# Side-chain replacements in a minibinder against 2-hydroxy-3-oxopropionate reductase

Target, 2-hydroxy-3-oxopropionate reductase: MGPHGAGQLAKLANQMIVGITIGAVAEALLLAERGGADPAKVREALRGGFADSRILEVHGQRMVERDFAKRAAITVQIKDLRNALTTGAELGFDAPITQLFEQLYRSAADHGWADADHAGLWLELARRNGMK

Starting binder: GEYHFEVELGDVKTLEEALDKAVAIMKERGLPTDVERINDPDAEEFDDSYVYQYLAKDKNGEVDVDLLVLDGIAYAVFDVELAQ

Co-folded model of the target and the binder:
């Protein structure tokens, strides 16, 4: 057993990267769509390069298809990001990106998407920009 | 209330074996045991390439269970929220 709860730390790192990457993909695809590009084709064009990720593949597809049926709920993502922030505070660690995304997911929950899949952060970002 | 803990699973070879060990721990502690896989991918092997996430709920609360391998060590990480 590691003296710092190595398993817990690895879980938190995973959830931070997942939660943040979902938002990055959602915002990028929404921006492209606002500008007149087809987000499905944009997603395909990014595959294989530095912007590629399993999140672009899996959750990006959900966004393109508007499929936000629950798999891992936004409420679960909020809990995990809060745990990361709490652990960070205990370690004297500042996580400003995680802090921003916890607020974004919480806003999504407040607007009725608590039980949507965490790809549904897309819905909150679309709402903020008057998109559907 | 809320709490979390982790357990090293020892020598496990498959995801089914890792999950079975985690559920046995949950049962021993009186936690919900009816787990549902909540993340994708569809990988059946238990290795260091994924964090495997499950949720168990019943009338007494819920447990978020993550299974992972770090530096050759298999872990189960439990995040517990009990009903009052």
């Amino acid at each position: 057993m590691g003296p710092h709860g190595a398993g817990q730390l690895a879980k938190l790192a995973n959830q931070m990267i997942v939660g943040i990457t979902i938002g990055a993909v959602a915002e990028a695809l929404l921006l492209a769509e606002r500008g007149g590009a087809d987000p499905a084709k944009v997603r395909e064009a990014l595959r294989g390069g530095f912007a590629d990720s399993r999140i672009l593949e899996v959750h990006g597809q959900r966004m393109v298809e508007r499929d936000f049926a629950k798999r891992a709920a936004i409420t679960v993502q909020i809990k995990d990001l809060r745990n990361a922030l709490t652990t960070g505070a205990e370690l004297g660690f500042d996580a400003p990106i995680t802090q921003l995304f916890e607020q974004l997911y919480r806003s999504a929950a407040d607007h009725g998407w608590a039980d949507a899949d965490h790809a549904g952060l897309w819905l909150e970002l679309a709402r903020r920009n008057g998109m559907k | 209330g809320e709490y979390h803990f982790e357990v090293e699973l020892g020598d496990v070879k498959t995801l089914e074996e890792a999950l079975d060990k985690a559920v046995a721990i949950m049962k021993e502690r009186g936690l919900p045991t009816d787990v549902e896989r909540i993340n994708d991918p569809d990988a059946e092997e238990f290795d260091d390439s994924y964090v495997y996430q499950y949720l168990a709920k019943d009338k007494n609360g819920e447990v978020d269970v993550d299974l992972l391998v770090l530096d050759g060590i298999a872990y189960a990480v439990f995040d517990v929220e009990l009903a009052q």

All structures and outcomes here are predictions from a structural model, plausible but untested by experiment.

## E45→Y, V51→Q, V77→L, D79→T

In the starting binder, our template, E45 has no steady contact, V51 touches target N14, and V77 lies against target G7, Q8 and K11. Binder D79 pairs with target K79 and hydrogen-bonds to target N83. What do these replacements do?

Result: The modelled interface deteriorates, and the template stays. The model cannot place the variant reliably. Losing the D79 salt bridge may contribute.

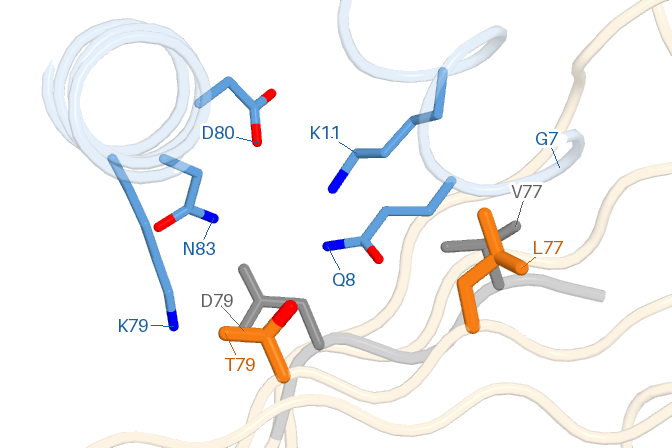
V77→L and D79→T, with old side chains in gray and new ones in orange, near target G7, Q8, K11, K79 and N83 in blue. Each close-up shows one of several predicted models, with close polar atoms joined by dashes; a bond that most other predictions lack is treated as absent in the text.

## Q53→E, A83→P

Binder Q53, on the second strand, hydrogen-bonds to target Q15, while loop residue A83 makes no steady contact. How do a carboxylate and a proline fare?

Result: The modelled interface improves, and both replacements enter the template. E53 hydrogen-bonds to target N14 and Q15, and binder D79 gains a salt bridge to target K11. A carboxylate plausibly suits these amide donors, though P83, still without contacts, could help indirectly.

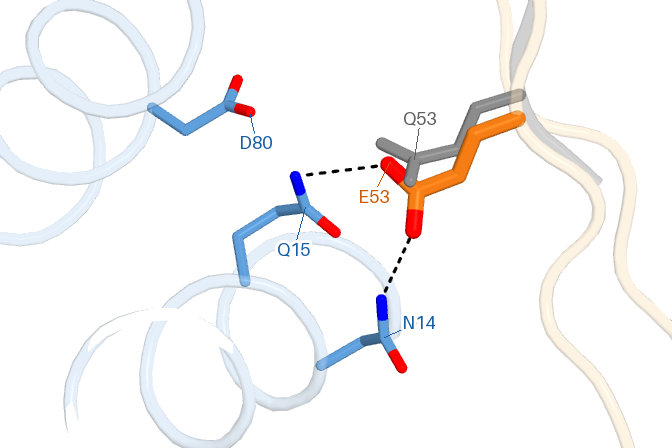
Q53→E near target N14, Q15 and D80.

## E6→D, I38→K, E53→R, E62→L

Binder E6 hydrogen-bonds to the backbone of target G7 and Q8. I38 rests on target R71 and A72, E53 bonds to target N14 and Q15, and E62 grazes target V76. What follows when all four change?

Result: The modelled interface deteriorates sharply, with no dependable placement. Aspartate may be too short to reach the backbone, and the added positive charges may be unwelcome on this basic surface.

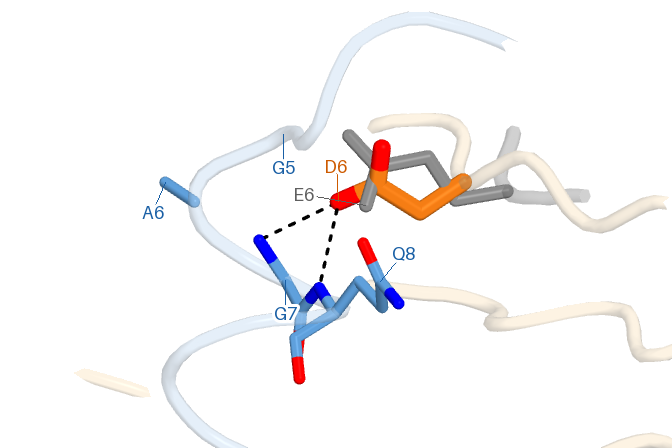
E6→D near target G5, A6, G7 and Q8.

## G1→K, Y3→I, I38→L, E62→K

Binder G1 and Y3 have no steady partners. I38 touches target R71 and A72, and E62 brushes target V76. Do these peripheral positions matter?

Result: The modelled interface deteriorates, so the template is unchanged. L38 moves onto target V76, while K1, I3 and K62 make no steady contact. Binder D64 loses its salt bridge and backbone hydrogen bond to target K11, which may explain the decline.

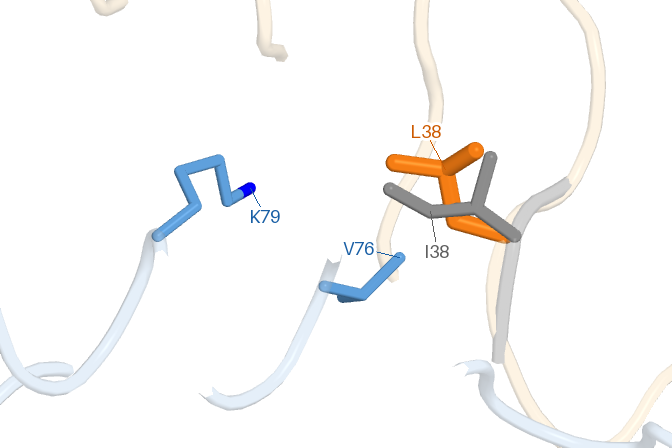
I38→L near target V76 and K79, with the old binder laid onto the new pose.

## D48→S, V51→M, D58→N, D66→S

Binder D48 and D58 lack steady contacts. V51, in a loop, touches target N14, and D66, on the third strand, pairs with target K11. What comes of removing three acids and lengthening residue 51?

Result: The modelled interface improves, and this variant becomes the template. M51 packs against target K11 and N14, and S66 hydrogen-bonds to K11. Hydrogen bonds from binder E53 to target N14 and binder D79 to target N83 disappear. Methionine's reach may help, with binder D64 and D79 still balancing the lysine's charge, but no replacement is tested alone.

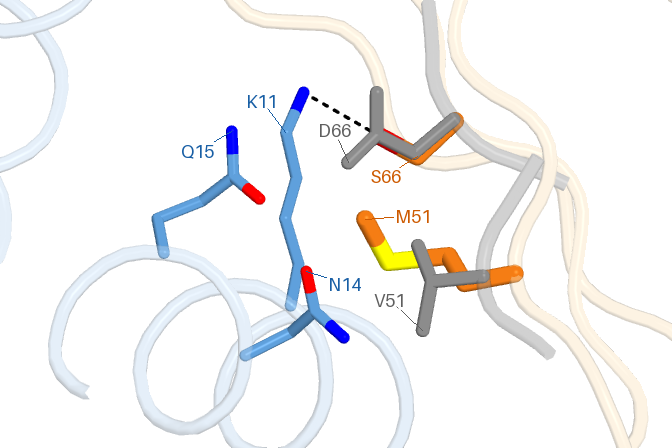
V51→M and D66→S near target K11, N14 and Q15.

## D40→W, M51→Q, E62→W, D64→W

Binder D40 pairs with target R54, M51 covers target K11 and N14, and E62 skims target V76. D64 forms salt bridges with target K11 and K79. How does the interface take three tryptophans and a glutamine?

Result: It deteriorates greatly in the model, which settles on no trustworthy pose. Bulky neutral rings cannot replace the salt bridges and may crowd the site.

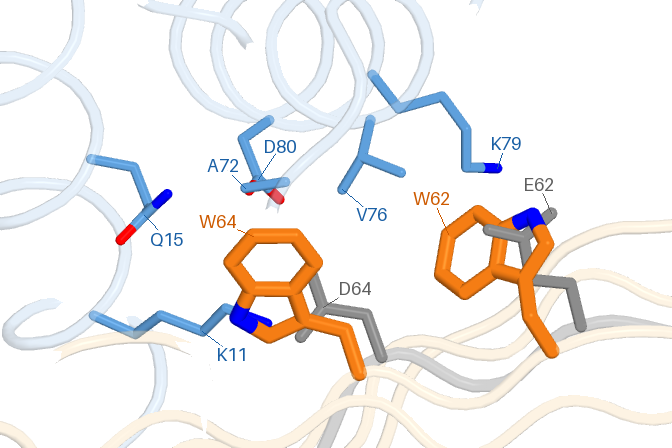
D64→W and E62→W near target K11, V76, K79 and D80.

## E6→R, D64→T

Binder E6 bonds to the backbone of target G7 and Q8, and D64 bridges target K11 and K79. What happens without these two acids?

Result: The modelled interface deteriorates severely, leaving the binder's position uncertain. Backbone NH groups at the start of a helix favor an acceptor, which arginine's side chain is not, and threonine offers the lysines no charge. Either loss could be responsible.

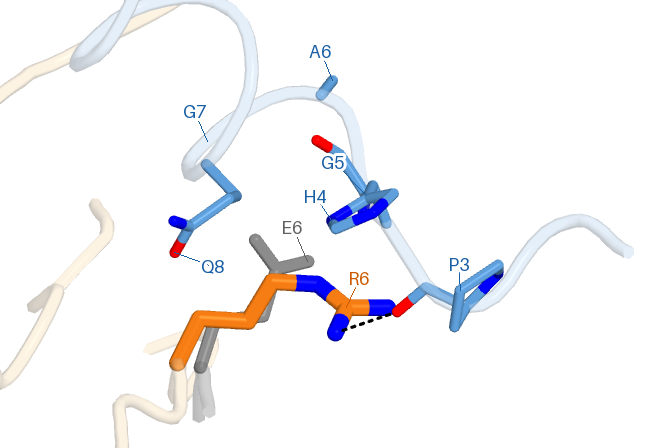
E6→R near target G5, G7 and Q8.

## D64→Q, L70→A, V77→W, D79→Q

Binder D64 and D79 both pair with target K11 and K79. L70 touches target A6, and V77 sits against target G7, Q8 and K11. What do amides and resized hydrophobic residues bring?

Result: A large deterioration of the modelled interface, with no reliable pose. The lysines lose their acidic partners, and tryptophan may be too large against the target helix.

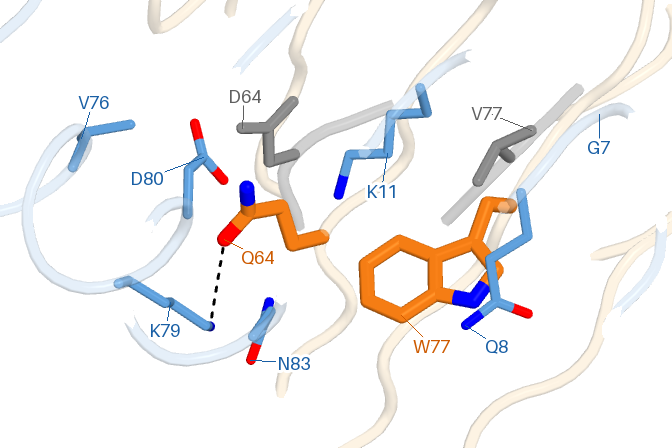
D64→Q and V77→W near target G7, Q8, K11 and K79.

## D40→E, E53→A, E62→D, Y75→D

Binder D40 pairs with target R54, E53 bonds to target Q15, E62 grazes target V76, and Y75 covers target G7. What is the effect of rearranging the acids?

Result: The modelled interface deteriorates markedly, and no convincing placement emerges. A53 cannot make the side-chain hydrogen bond, and D75 probably covers the glycine poorly.

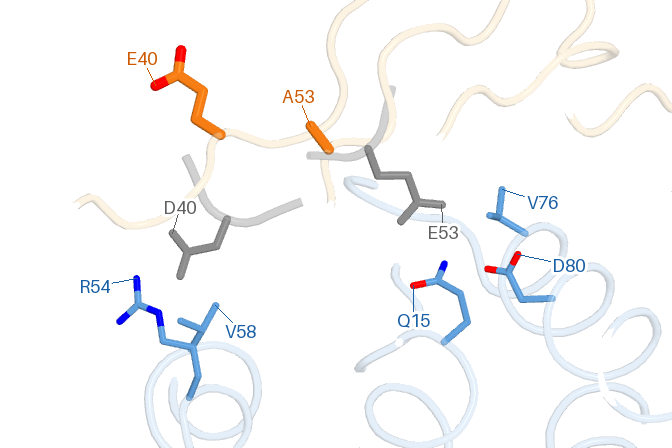
E53→A and D40→E near target Q15 and R54, with the variant laid onto the template's pose.

## H4→R, M51→Q, D64→A, V77→F

Binder H4 touches target Q8, M51 lies on target K11 and N14, and D64 bridges target K11 and K79. V77 meets target G7, Q8 and K11. How does this combination fare?

Result: The pose shifts, and the modelled interface deteriorates sharply. R4 reaches target N83 and T87, Q51 bonds to target D80, and F77 keeps the valine's partners. A64 only packs against target K79, and binder E6 loses its bond to target G7. The new contacts apparently cannot offset these losses.

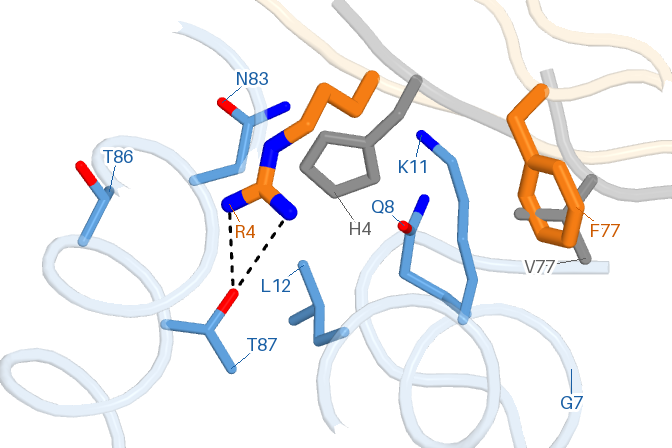
V77→F and H4→R near target G7, Q8, K11, N83 and T87.

## D42→N, E53→Y, L55→A, L68→W

Binder D42 pairs with target R54, and E53 bonds to target Q15. L55 lightly touches target V76, as L68 does target G7 and A10. What do new shapes do here?

Result: The modelled interface deteriorates greatly, with the pose unresolved. Large rings at 53 and 68 may crowd the target helix, though the cause is uncertain.

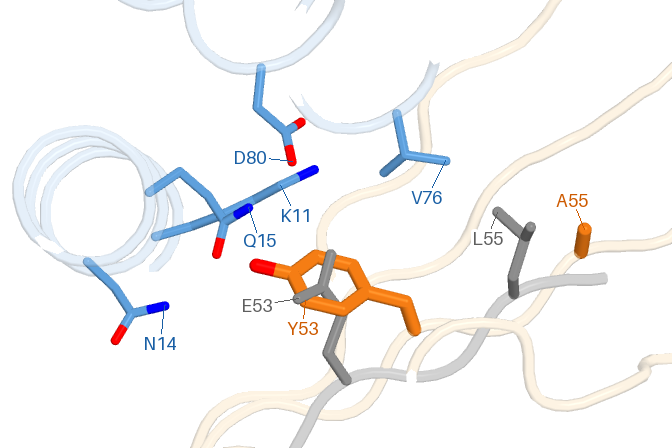
E53→Y and L55→A near target N14, Q15 and V76.

## E6→Y, D40→L, D64→Q, V77→Q

Binder E6 bonds to the backbone of target G7 and Q8, where V77 also packs. D40 pairs with target R54, and D64 with target K11 and K79. How do four neutral replacements perform?

Result: The model finds no credible pose, and the interface deteriorates severely. Removing three interacting carboxylates is a likely cause, perhaps compounded by a polar side chain at 77.

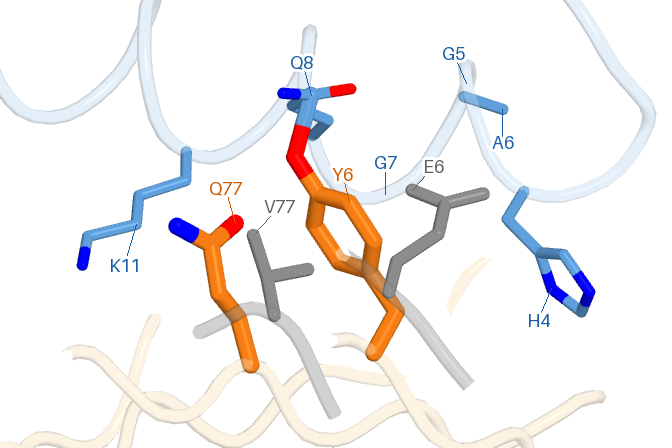
E6→Y and V77→Q near target G5, G7, Q8 and K11.

## E53→K, S66→A, L70→M, Y75→K

Binder E53 bonds to target Q15 near target D80, and S66 bonds to target K11. L70 and Y75 cover target A6 and G7, respectively. What changes with two lysines, an alanine and a methionine?

Result: The modelled interface deteriorates heavily, and the binder cannot be placed with confidence. Although K53 could pair with target D80, both new lysines may be repelled by target K11, which also loses its serine partner.

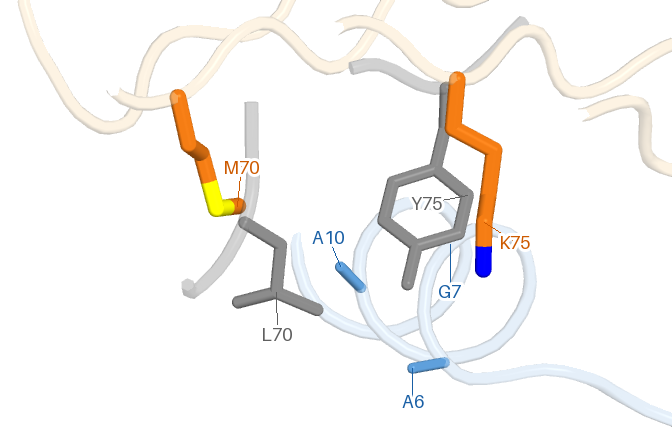
L70→M and Y75→K near target A6, G7 and A10, with the variant laid onto the template's pose.

## E62→Y, D79→I

Binder E62 just reaches target V76. D79, on the fourth strand, pairs with target K11 and K79 but sits near the like charge of target D80. What comes of making both neutral?

Result: The modelled interface deteriorates sharply. Y62 and I79 make only glancing contacts. Binder D64 loses its salt bridge to target K79, although binder E81 gains one. Pairing with the lysines seems to matter more than avoiding target D80.

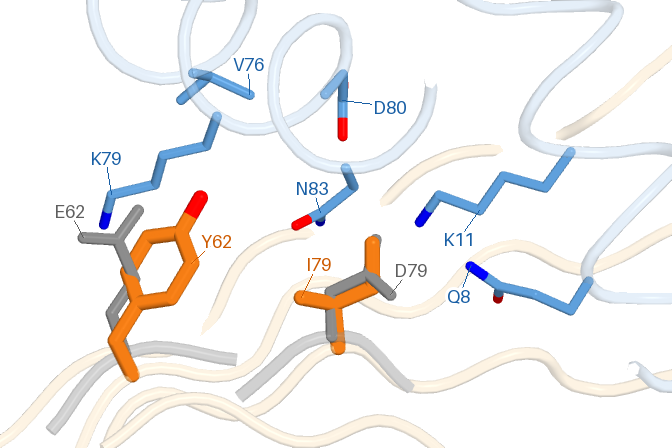
D79→I and E62→Y near target K11, V76, K79, D80 and N83.

## I38→V, D64→Y, V65→L, L68→F

Binder I38 rests on target R71 and A72, and D64 bridges target K11 and K79. V65 brushes target K11, and L68 brushes target G7 and A10. How does a more aromatic third strand behave?

Result: A large deterioration of the modelled interface follows. Y64 packs against target V76 and K79, and F68 against target G7 and K11, while V38 loosens and L65 loses contact. Added packing seems a poor substitute for the D64 salt bridges.

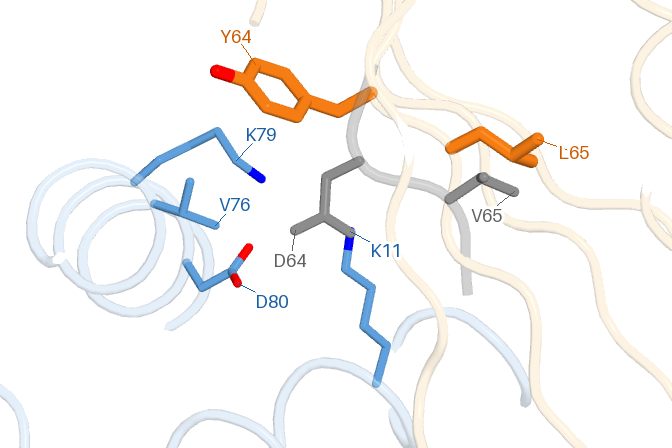
D64→Y and V65→L near target K11, V76, K79 and D80.

## N39→G, D42→Y, A43→P, E44→D

In this binder loop, D42 pairs with target R54, while N39, A43 and E44 have no steady partners. What does remodelling the loop do?

Result: The modelled interface improves, and all four replacements join the template. G39 makes a backbone-to-backbone hydrogen bond with target R71, while Y42 only skims target R54. Binder D40 switches from target R54 to R62, I38 gains target V76 but leaves A72, and M51 reaches target Q15. Glycine and proline may favor a better-fitting loop shape, though their roles are not isolated.

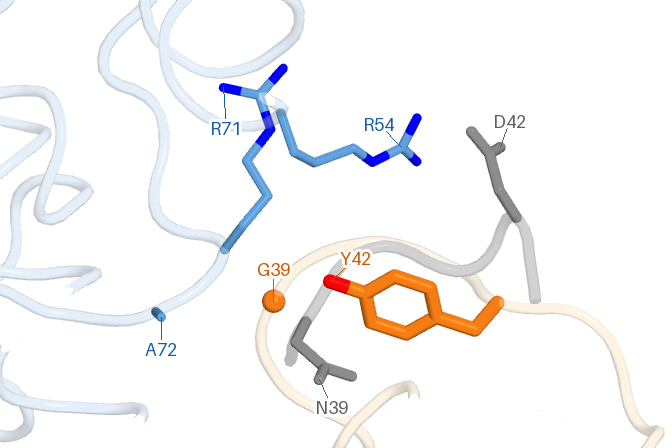
N39→G and D42→Y near target R54, R71 and A72.

## E6→A, E53→K, S66→R, D79→A

Binder E6 bonds to the backbone of target G7 and Q8, and E53 to target Q15. S66 and D79 both engage target K11. How does a more positive face fare?

Result: The modelled interface deteriorates greatly, with no dependable pose. Target K11 would meet basic residues in place of its partners, and alanine cannot make the E6 hydrogen bonds.

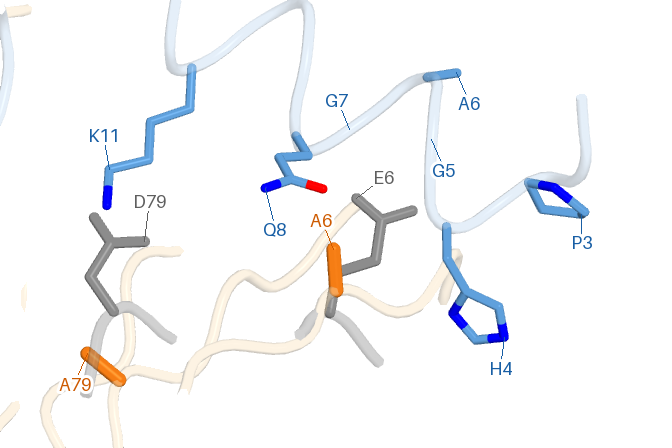
E6→A and D79→A near target G5, G7, Q8 and K11.

## E6→L, E53→Y, D64→N, D79→E

Binder E6 bonds to the backbone of target G7 and Q8, and E53 to target Q15. D64 and D79 pair with target K11, and D64 also with target K79. What happens when only position 79 stays acidic?

Result: The binder's placement becomes uncertain as the modelled interface deteriorates severely. Three carboxylates are gone, so this says little about glutamate at 79 itself.

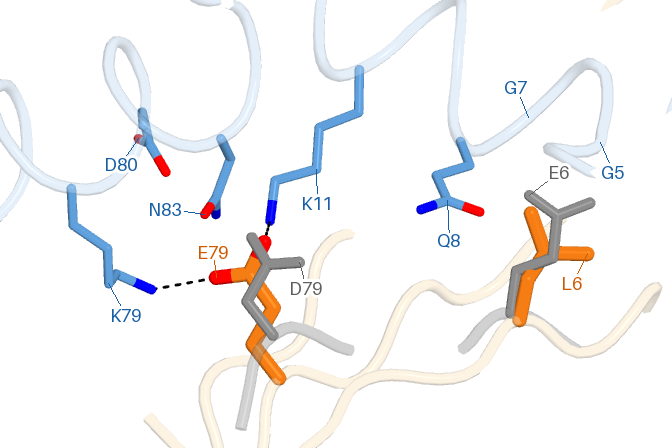
E6→L and D79→E near target G7, Q8, K11 and K79.

## E53→M, L70→I, Y75→F, E81→M

Binder E53 bonds to target Q15, L70 touches target A6, Y75 covers target G7, and E81 lies against target K79. What does a more hydrophobic surface do?

Result: The modelled interface deteriorates, and the template stays. I70 reaches target A6 and A10, and F75 still covers G7. M53 packs against target Q15 without a hydrogen bond, M81 only grazes target K79, and binder I38 leaves target V76. The lost polar partners may outweigh the added packing.

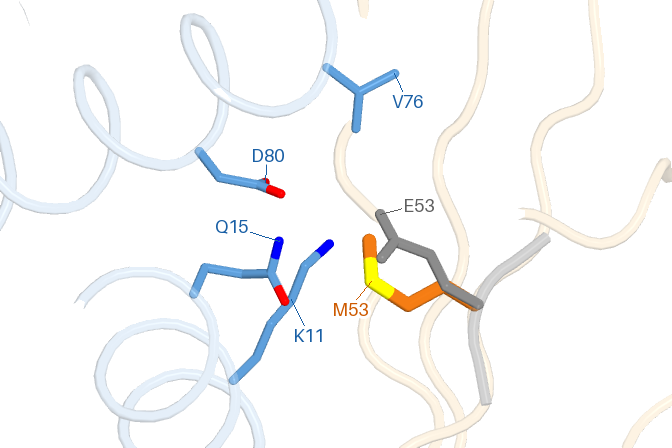
E53→M near target K11, Q15, V76 and D80.

## The best design and what the target wants

The best design carries Q53→E, A83→P, D48→S, V51→M, D58→N, D66→S, N39→G, D42→Y, A43→P and E44→D. Its modelled interface is greatly improved over the start and is predicted with confidence.

Final binder: GEYHFEVELGDVKTLEEALDKAVAIMKERGLPTDVERIGDPYPDEFDSSYMYEYLAKNKNGEVDVSLLVLDGIAYAVFDVELPQ

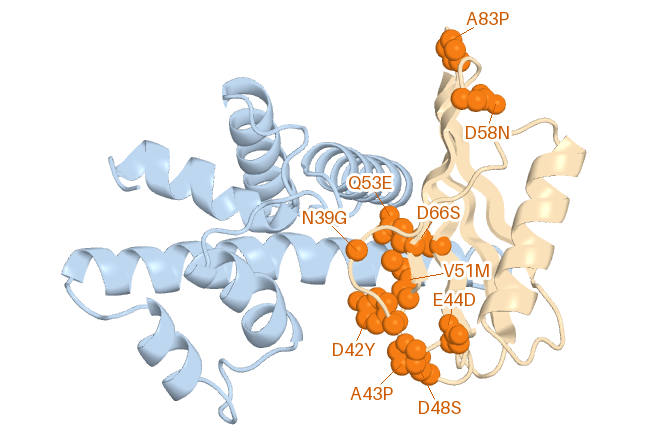
The final complex, with the target in pale blue, the binder in pale orange and changed side chains as orange spheres.

The predictions favor well-placed acids on the binder: E6 for the backbone of target G7 and Q8, D64 for target K11 and K79, D79 for target K11, and E53 for target Q15. Every variant that replaces one of these fares worse, although always alongside other replacements.

Around them, the predictions favor close packing. Binder L70, Y75 and a compact V77 cover the target helix from A6 to K11. Flexible M51 lies across target K11, N14 and Q15, while small, polar S66 bonds to K11. In the loop, binder I38 meets target V76, G39 bonds through its backbone to target R71, and D40 pairs with target R62.

The predictions argue against adding positive charge near the target's lysines, crowding the central strands with large rings, or trading the key carboxylates for hydrophobic contact.